Designing a nanobody against bacterial methionine--tRNA ligase

Target, bacterial methionine--tRNA ligase: MKNNEEMLKKFPTMKSQGSAKNEANNVAQTAAAAPAETAKVDFSNVKVEPLFEEEVDFDTFSKSDFRAVKVKECVAVPKSKKLLQFTLDDGTGTDRTILSGIHSYYEPEELVGKTLIAITNLPPRKMMGIESCGMLLSAVNNLKDSEDEELHLLMVDNHIPAGAKLY

Starting nanobody, numbered sequentially along its chain: QVQLQESGGGLVQAGGSLRLSCAASGSGFRIKVMGWYRQAPGKEREQVAGITSDGSTNYADSVKGRFTISRDNDTVYLQMNSLKPEDTAVYYCAARARDRYISLETDYYWGQGTQVTVSS

Predicted structure:
């Protein structure tokens, strides 16, 4: 279950009042999927927030160390329904541990062997007695008819080795 | 974690007004929905009002026309007018938020509550 719909029912939500009107943004004719297998992913129920941050100088941006990392192991964290613990190859020869609260969207088995994108130089953060070193990057679709989200880990194919730096 | 701090509760005469405030604090979170719930002695906690990040609002029928929810960034307010003795309850701030550092899916966070007592 990707979103906790039961919890949403217990909290005041405007999903039906604000977004349920099927806003005019769904009026555009979808590009015909003449190649049937290339059926266009339908984004008509996705809300894009006006969230652009202020400019950041390039020197500040360049301090962030973004790397490709390969999932060696992934397990659910004991006593947590939400946390996955990743053991990652970051190209250094020493395994990197990152925790991520994405269990609602992914089962551990489907992630082993995947190549993900991480920021590797955040200060460590301890959670459930485990030290997490970095953050896995995701993109999130915000849905119009609710405050529900659809989270997708950023992945690269296996032509990029663990530890490859992003530019 | 998100921390929610309510203020503005107290004792007020029937027909009076109070304004509750709730500030969310903590770095690395995104607040999606904020709202107010209340619990009177011996009763279940009930929702009172909610407000989304885009400003859409919802109210319980029992408070429509008397209460107004508003939001300024990560602070939510509840203006309570024409108060009645049945409005007596502990009022809780609630938020649905995402912890951005660990990509934790939205969870519910609750304040500690502020007492509102309406005397007849």
């Amino acid at each position: 279950m990707k979103n906790n719909e039961e919890m949403l029912k217990k909290f005041p939500t405007m999903k039906s009042q604000g977004s349920a009107k099927n806003e005019a943004n769904n009026v555009a004719q979808t590009a015909a999927a003449a190649p049937a297998e290339t059926a266009k992913v339908d984004f008509s129920n996705v809300k894009v927030e006006p969230l652009f941050e202020e400019e950041v100088d390039f020197d500040t941006f360049s301090k962030s160390d973004f790397r490709a990392v390969k999932v060696k192991e992934c397990v659910a964290v004991p006593k947590s329904k939400k946390l996955l613990q990743f053991t990652l190859d970051d190209g250094t020869g020493t395994d990197r541990t990152i925790l991520s609260g994405i269990h609602s969207y992914y089962e551990p088995e489907e992630l082993v062997g995947k190549t993900l994108i991480a920021i590797t130089n955040l200060p460590p953060r301890k959670m459930m007695g485990i030290e997490s070193c970095g953050m896995l990057l995701s993109a999130v679709n915000n849905l119009k008819d609710s405050e529900d989200e659809e989270l997708h880990l950023l992945m690269v194919d296996n032509h990029i080795p663990a530890g490859a730096k992003l530019y | 974690q998100v921390q929610l701090q309510e203020s503005g509760g107290g004792l007020v005469q029937a027909g009076g007004s109070l304004r509750l405030s709730c500030a969310a604090s903590g770095s690395g979170f995104r607040i999606k929905v904020m709202g107010w719930y209340r619990q009177a002695p011996g009763k279940e906690r009930e929702q009172v009002a909610g407000i989304t990040s885009d400003g859409s609002t919802n109210y319980a029928d029992s408070v429509k026309g008397r209460f107004t929810i508003s939001r300024d960034n990560d602070t939510v307010y509840l203006q309570m007018n024409s108060l009645k003795p049945e409005d007596t309850a502990v009022y809780y701030c609630a938020a649905r938020a995402r912890d951005r550092y660990i990509s934790l899916e939205t969870d519910y966070y609750w304040g500690q509550g502020t007492q509102v007592t309406v005397s007849s």

All structures and binding effects here are predictions from modelled interfaces, not measurements.

1. Q: Binder S56, in CDR2, has no steady target contact. What does S56L do? A: The predicted effect is neutral, and the starting design remains the parent sequence. Leucine only grazes target D145, while the pose shifts and binder E105 loses its hydrogen bonds to target G101 and S104. The added hydrophobic bulk seems to find little to cover.

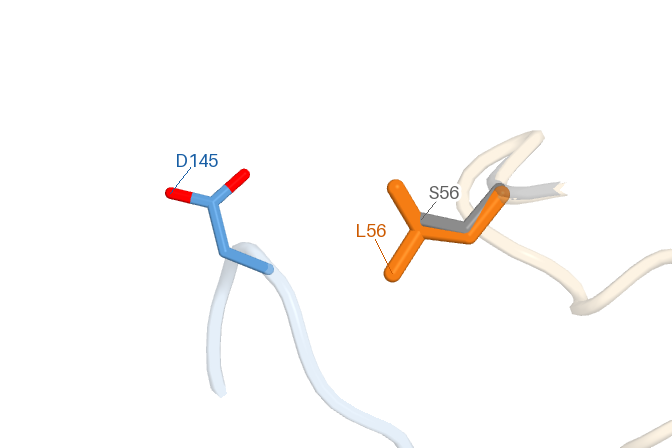
S56L near target D145, with the old binder laid onto the new pose, the old side chain gray, the new one orange and target residues blue. Each close-up shows one of several predicted models, with close polar atoms joined by dashes; the text follows the consensus of the predictions, so the two can differ.

2. Q: Binder Y108, in CDR3, rests against target L8 and F11. How does Y108N fare? A: It ties in silico and is not kept. Asparagine still meets target L8, and binder R96 now reaches F11, perhaps making up for the missing ring.

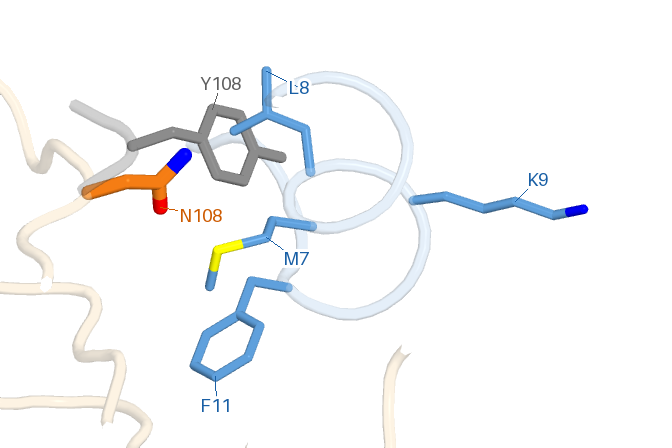
Y108N with target M7, L8, K9 and F11.

3. Q: What if S56E puts a charge at the binder's unengaged position 56? A: No real change is predicted, so serine stays. Glutamate brushes target K15 and D145 in a shifted pose. Like leucine, it appears too peripheral to matter.

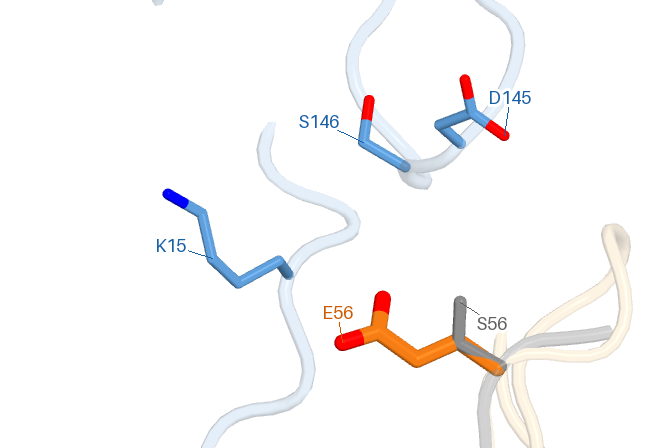
S56E near target K15, D145 and S146, with the old binder laid onto the new pose.

4. Q: Binder M34, in CDR1, has no steady contact, while binder I102, in CDR3, lies against target M127 and hydrogen-bonds through its backbone to target S100 and G101. What follows from M34L+I102Q? A: The variant underperforms in silico, and no reliable pose emerges. Polar glutamine may suit the methionine contact poorly, but M34L could also contribute.

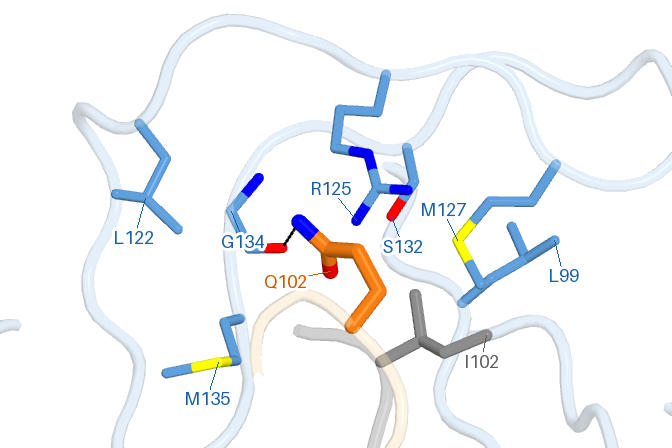
I102Q with target L122, R125, M127 and M135.

5. Q: In the binder's CDR3, A94 touches target F11, and S103 skims a patch including target I102 and L151. What comes of A94L+S103L? A: The prediction is about level, and neither substitution is kept. Binder L94 meets target L8 and F11, and L103 meets target I102 and L151. The pose shifts, however, and lost hydrogen bonds from binder E105 may offset the extra packing.

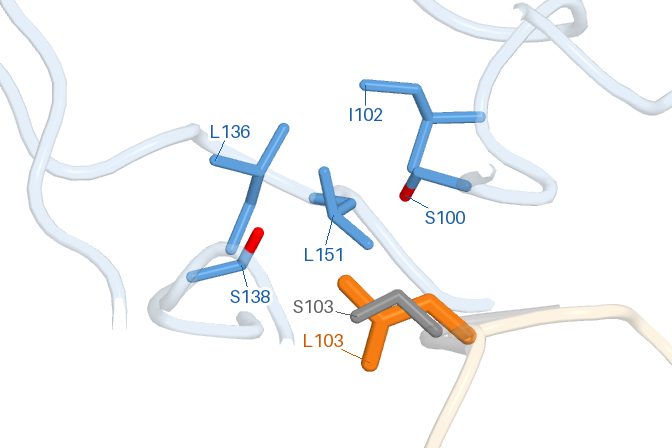
S103L with target S100, I102, L136, S138 and L151.

6. Q: Binder D99, in CDR3, forms a salt bridge with target R125. What is the effect of D99G? A: It is a predicted loss, with no dependable pose. Glycine cannot pair with arginine and also makes a loop more flexible, so either effect could be responsible.

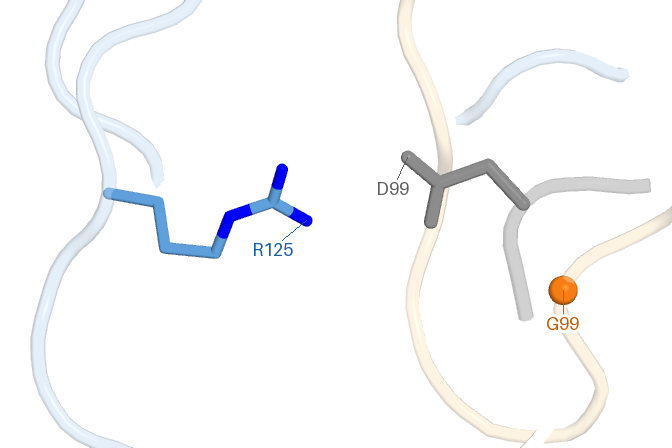
D99G with target R125.

7. Q: Binder R96, in CDR3, lies against target E147 and hydrogen-bonds to its backbone, while D99 pairs with target R125. How does R96S+D99L compare? A: The predicted effect is negative, and the binder cannot be placed with confidence. Losing the acid at position 99 is again a plausible cause, though R96S may share the cost.

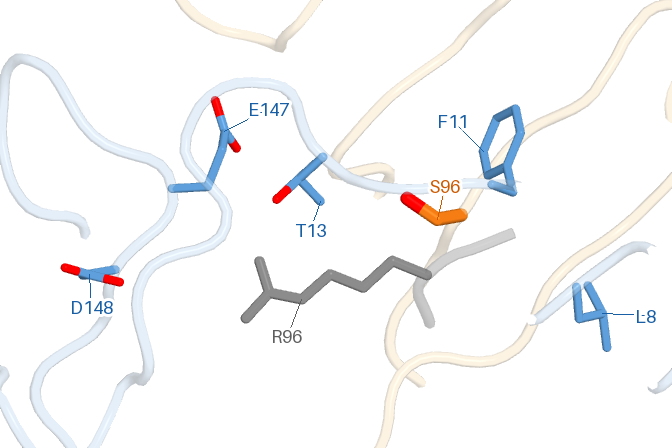
R96S with target L8, F11, E147 and D148.

8. Q: In CDR3, binder Y101 leans on target R125, and Y108 on target L8 and F11. What happens with Y101W+Y108V? A: This variant outperforms in silico and becomes the parent sequence. Tryptophan spans target L122, R125 and M135 and hydrogen-bonds to the G134 backbone, while valine just brushes target F11. The pose shifts, bringing binder S53 to target E147 and binder D54 to target D145. The broad indole ring probably suits its largely nonpolar patch, but neither substitution is tested alone.

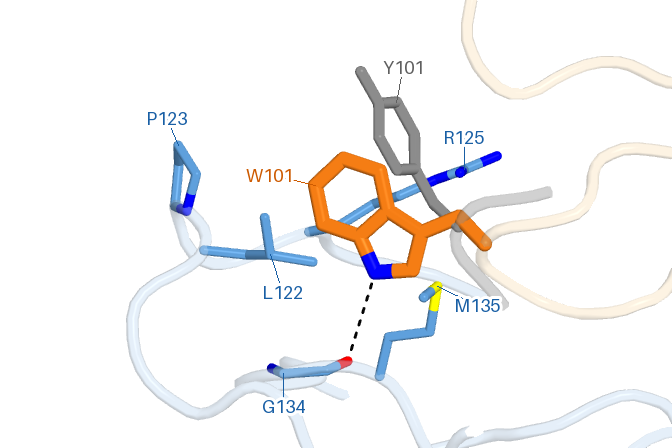
Y101W with target L122, P123, R125, G134 and M135.

9. Q: Binder T52, in CDR2, contacts target E147, and binder R96 now only grazes target L8 and F11. Where does T52N+R96L lead? A: To a predicted loss. In a shifted pose, the new residues merely skim target T13 and M14, and binder D54 loses its contacts with target D145 and S146. A new salt bridge from binder E44 to target K2 apparently fails to compensate.

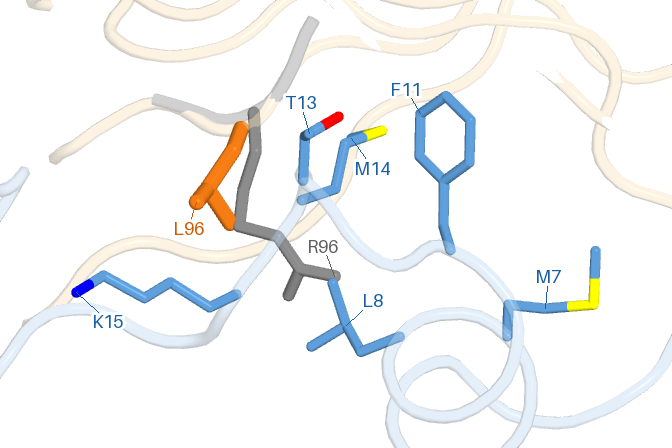
R96L with target L8, F11, T13 and M14.

10. Q: Binder D54, in CDR2, hydrogen-bonds to the backbone of target D145 and S146, close to the acids D145 and E147. Binder S103 touches target G101. What does D54G+S103Q bring? A: A predicted gain, and both substitutions carry forward. Glycine makes a backbone hydrogen bond with target D145, and glutamine extends across target G101, I102 and L151. Relief of charge repulsion, fuller packing or both may explain the result.

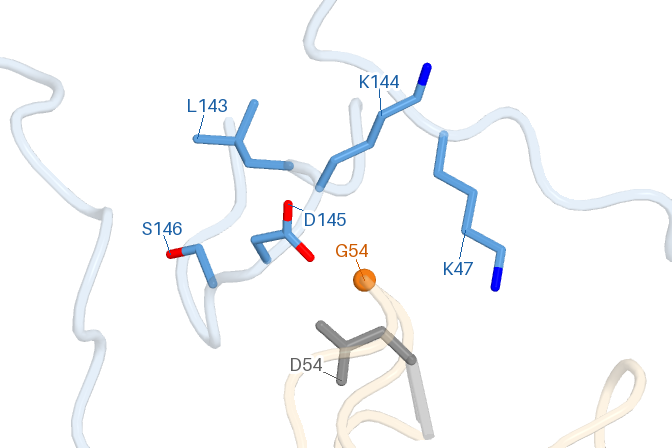
D54G with target K47, K144, D145 and S146.

11. Q: In CDR2, binder S53 hydrogen-bonds to target N142, and N58 lightly touches target P12. What about S53V+N58S? A: The variant matches the parent sequence in silico and is set aside. Valine rests on target N142 and serine on P12, so modest packing may balance the lost hydrogen bond.

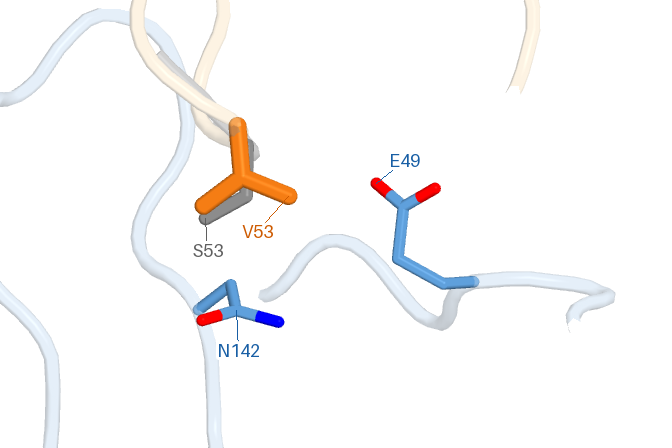
S53V with target E49 and N142.

12. Q: In CDR3, binder Q103 covers target G101, I102 and L151, and L104 sits against target K82, L83 and G101. How does Q103S+L104G perform? A: The predicted loss is large, and no trustworthy pose results. Earlier parent sequences tolerate serine at 103, which casts suspicion on swapping leucine for flexible glycine, although this variant does not separate the two.

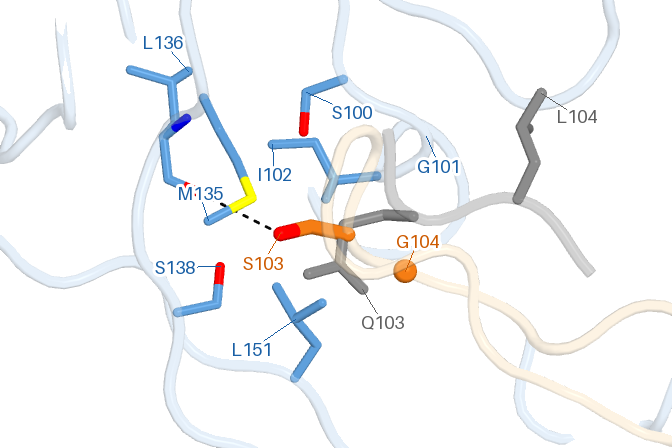
Q103S+L104G with target S100, G101, I102 and L151.

13. Q: Binder R30, in CDR1, touches target V140 and forms a salt bridge with E149. What does R30K change? A: The predicted effect is positive, and K30 joins the parent sequence. Lysine keeps both contacts and adds a hydrogen bond to target N142, while binder framework residue N73 reaches target F52. The slimmer cation may fit this spot better, even though CDR2 gives up hydrogen bonds to the target backbone.

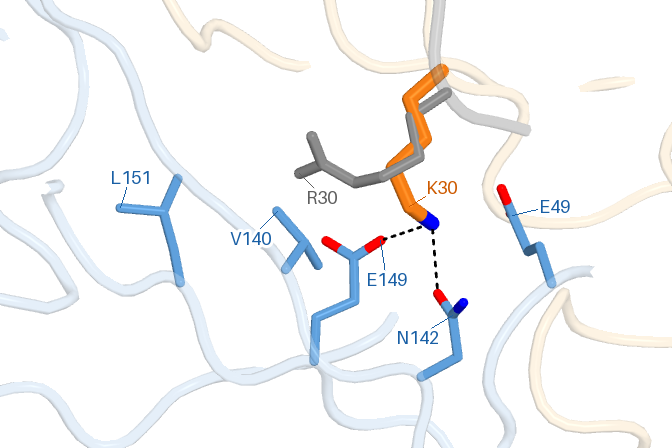
R30K with target E49, V140, N142 and E149.

14. Q: Binder S53 nestles against target N142 and hydrogen-bonds to it, while R100, in CDR3, scarcely reaches target M135. What results from S53Y+R100Y? A: It underperforms the parent sequence in silico. Binder Y53 contacts target E49 and N142 without that hydrogen bond, Y100 makes only glancing contacts, and K30 leaves target V140. A ring at 53 may crowd this corner, though R100Y could also matter.

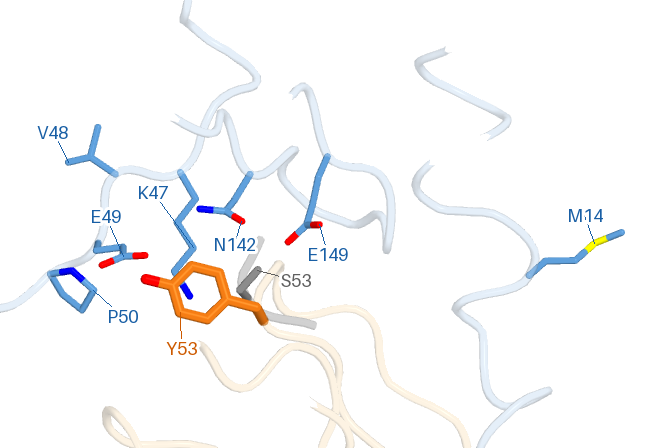
S53Y with target K47, E49, N142 and E149.

15. Q: Binder R98, in CDR3, hydrogen-bonds to target Y105 and forms a salt bridge with E149, while L104 lies on target K82, L83 and G101. How does R98N+L104I fare? A: Its predicted effect is negative. Isoleucine retains leucine's partners, but asparagine offers only a hydrogen bond to target E149. The pose shifts, and binder K30 also loses its bridge to E149 as binder R100 gains one. Disrupted charge pairing seems the likelier cause.

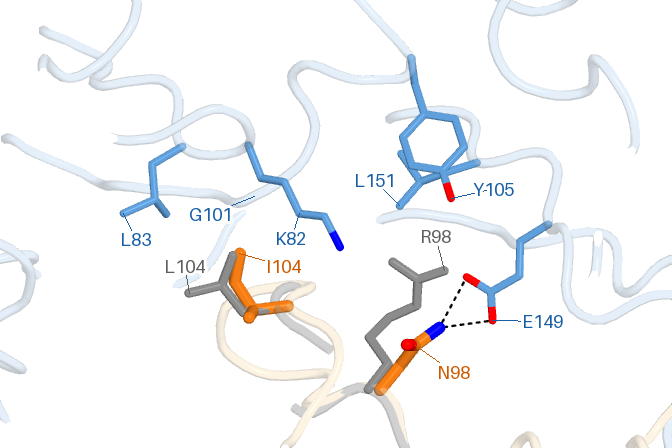
R98N+L104I with target K82, L83, G101, Y105 and E149.

16. Q: With binder R98 on target Y105 and E149, and L104 on target K82, L83 and G101, what does R98P+L104S do? A: It underperforms by a wide margin in silico, leaving the pose uncertain. Proline removes the charge and constrains the backbone, while serine removes hydrophobic bulk. Either could unsettle CDR3.

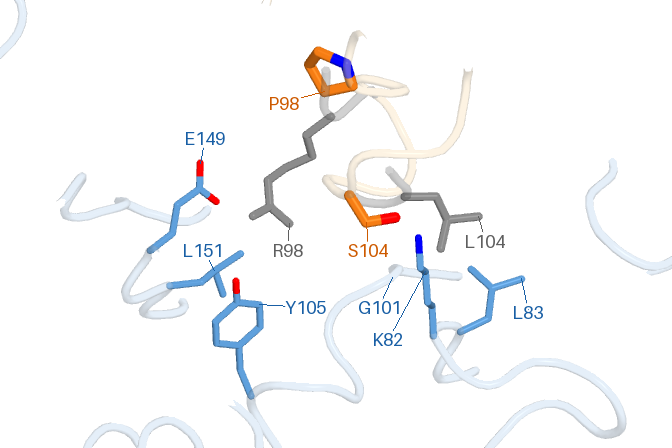
R98P+L104S with target K82, L83, G101, Y105 and E149.

17. Q: Binder D99 still pairs with target R125. What is the result of D99N? A: A loss is predicted, so aspartate stays. Asparagine hardly touches target R125, and binder I102 also loses contact with that arginine. Because the amide is similar in size but neutral, charge is probably what matters, consistent with the glycine and leucine variants.

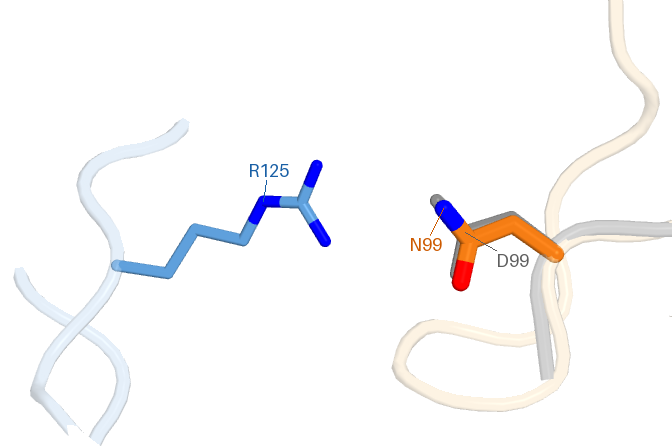
D99N with target R125.

The best design is variant 13, carrying R30K+D54G+Y101W+S103Q+Y108V. It far outperforms the start in silico, and its modelled interface is moderately confident.

Final sequence: QVQLQESGGGLVQAGGSLRLSCAASGSGFKIKVMGWYRQAPGKEREQVAGITSGGSTNYADSVKGRFTISRDNDTVYLQMNSLKPEDTAVYYCAARARDRWIQLETDVYWGQGTQVTVSS

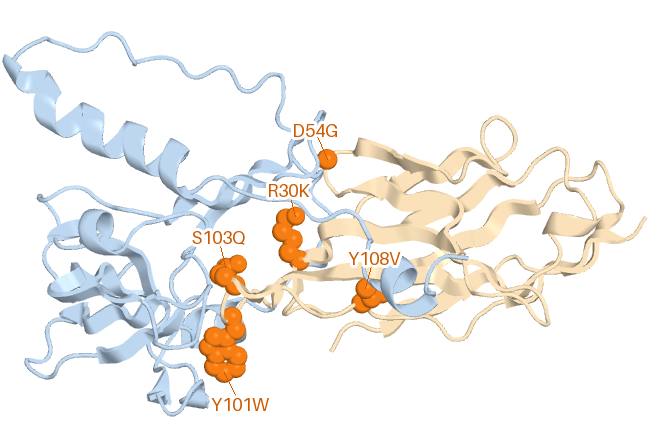
The final complex, with the target pale blue, the binder pale orange and side chains that differ from the start as orange spheres.

The predictions favor a binder that grips this target mainly through CDR3. They favor an acid at binder position 99 facing target R125, and cations facing target E149, with lysine at 30 and arginine at 98. The preferred packing combines a large aromatic at 101 over target L122 and M135, aliphatic side chains at 102 and 104 against target M127 and L83 respectively, and glutamine at 103 reaching target L151. Among these positions, only 30 and 99 are tested by single substitutions, so the other preferences are less certain.

In CDR2, the predictions favor small residues at 53 and 54, while the changes tried at 56 make little difference. They argue against neutralizing binder D99 and, more tentatively, against removing the charge at 98, making 102 polar, shrinking 104, placing a bulky ring at 53 or leaving an acid beside target D145 and E147.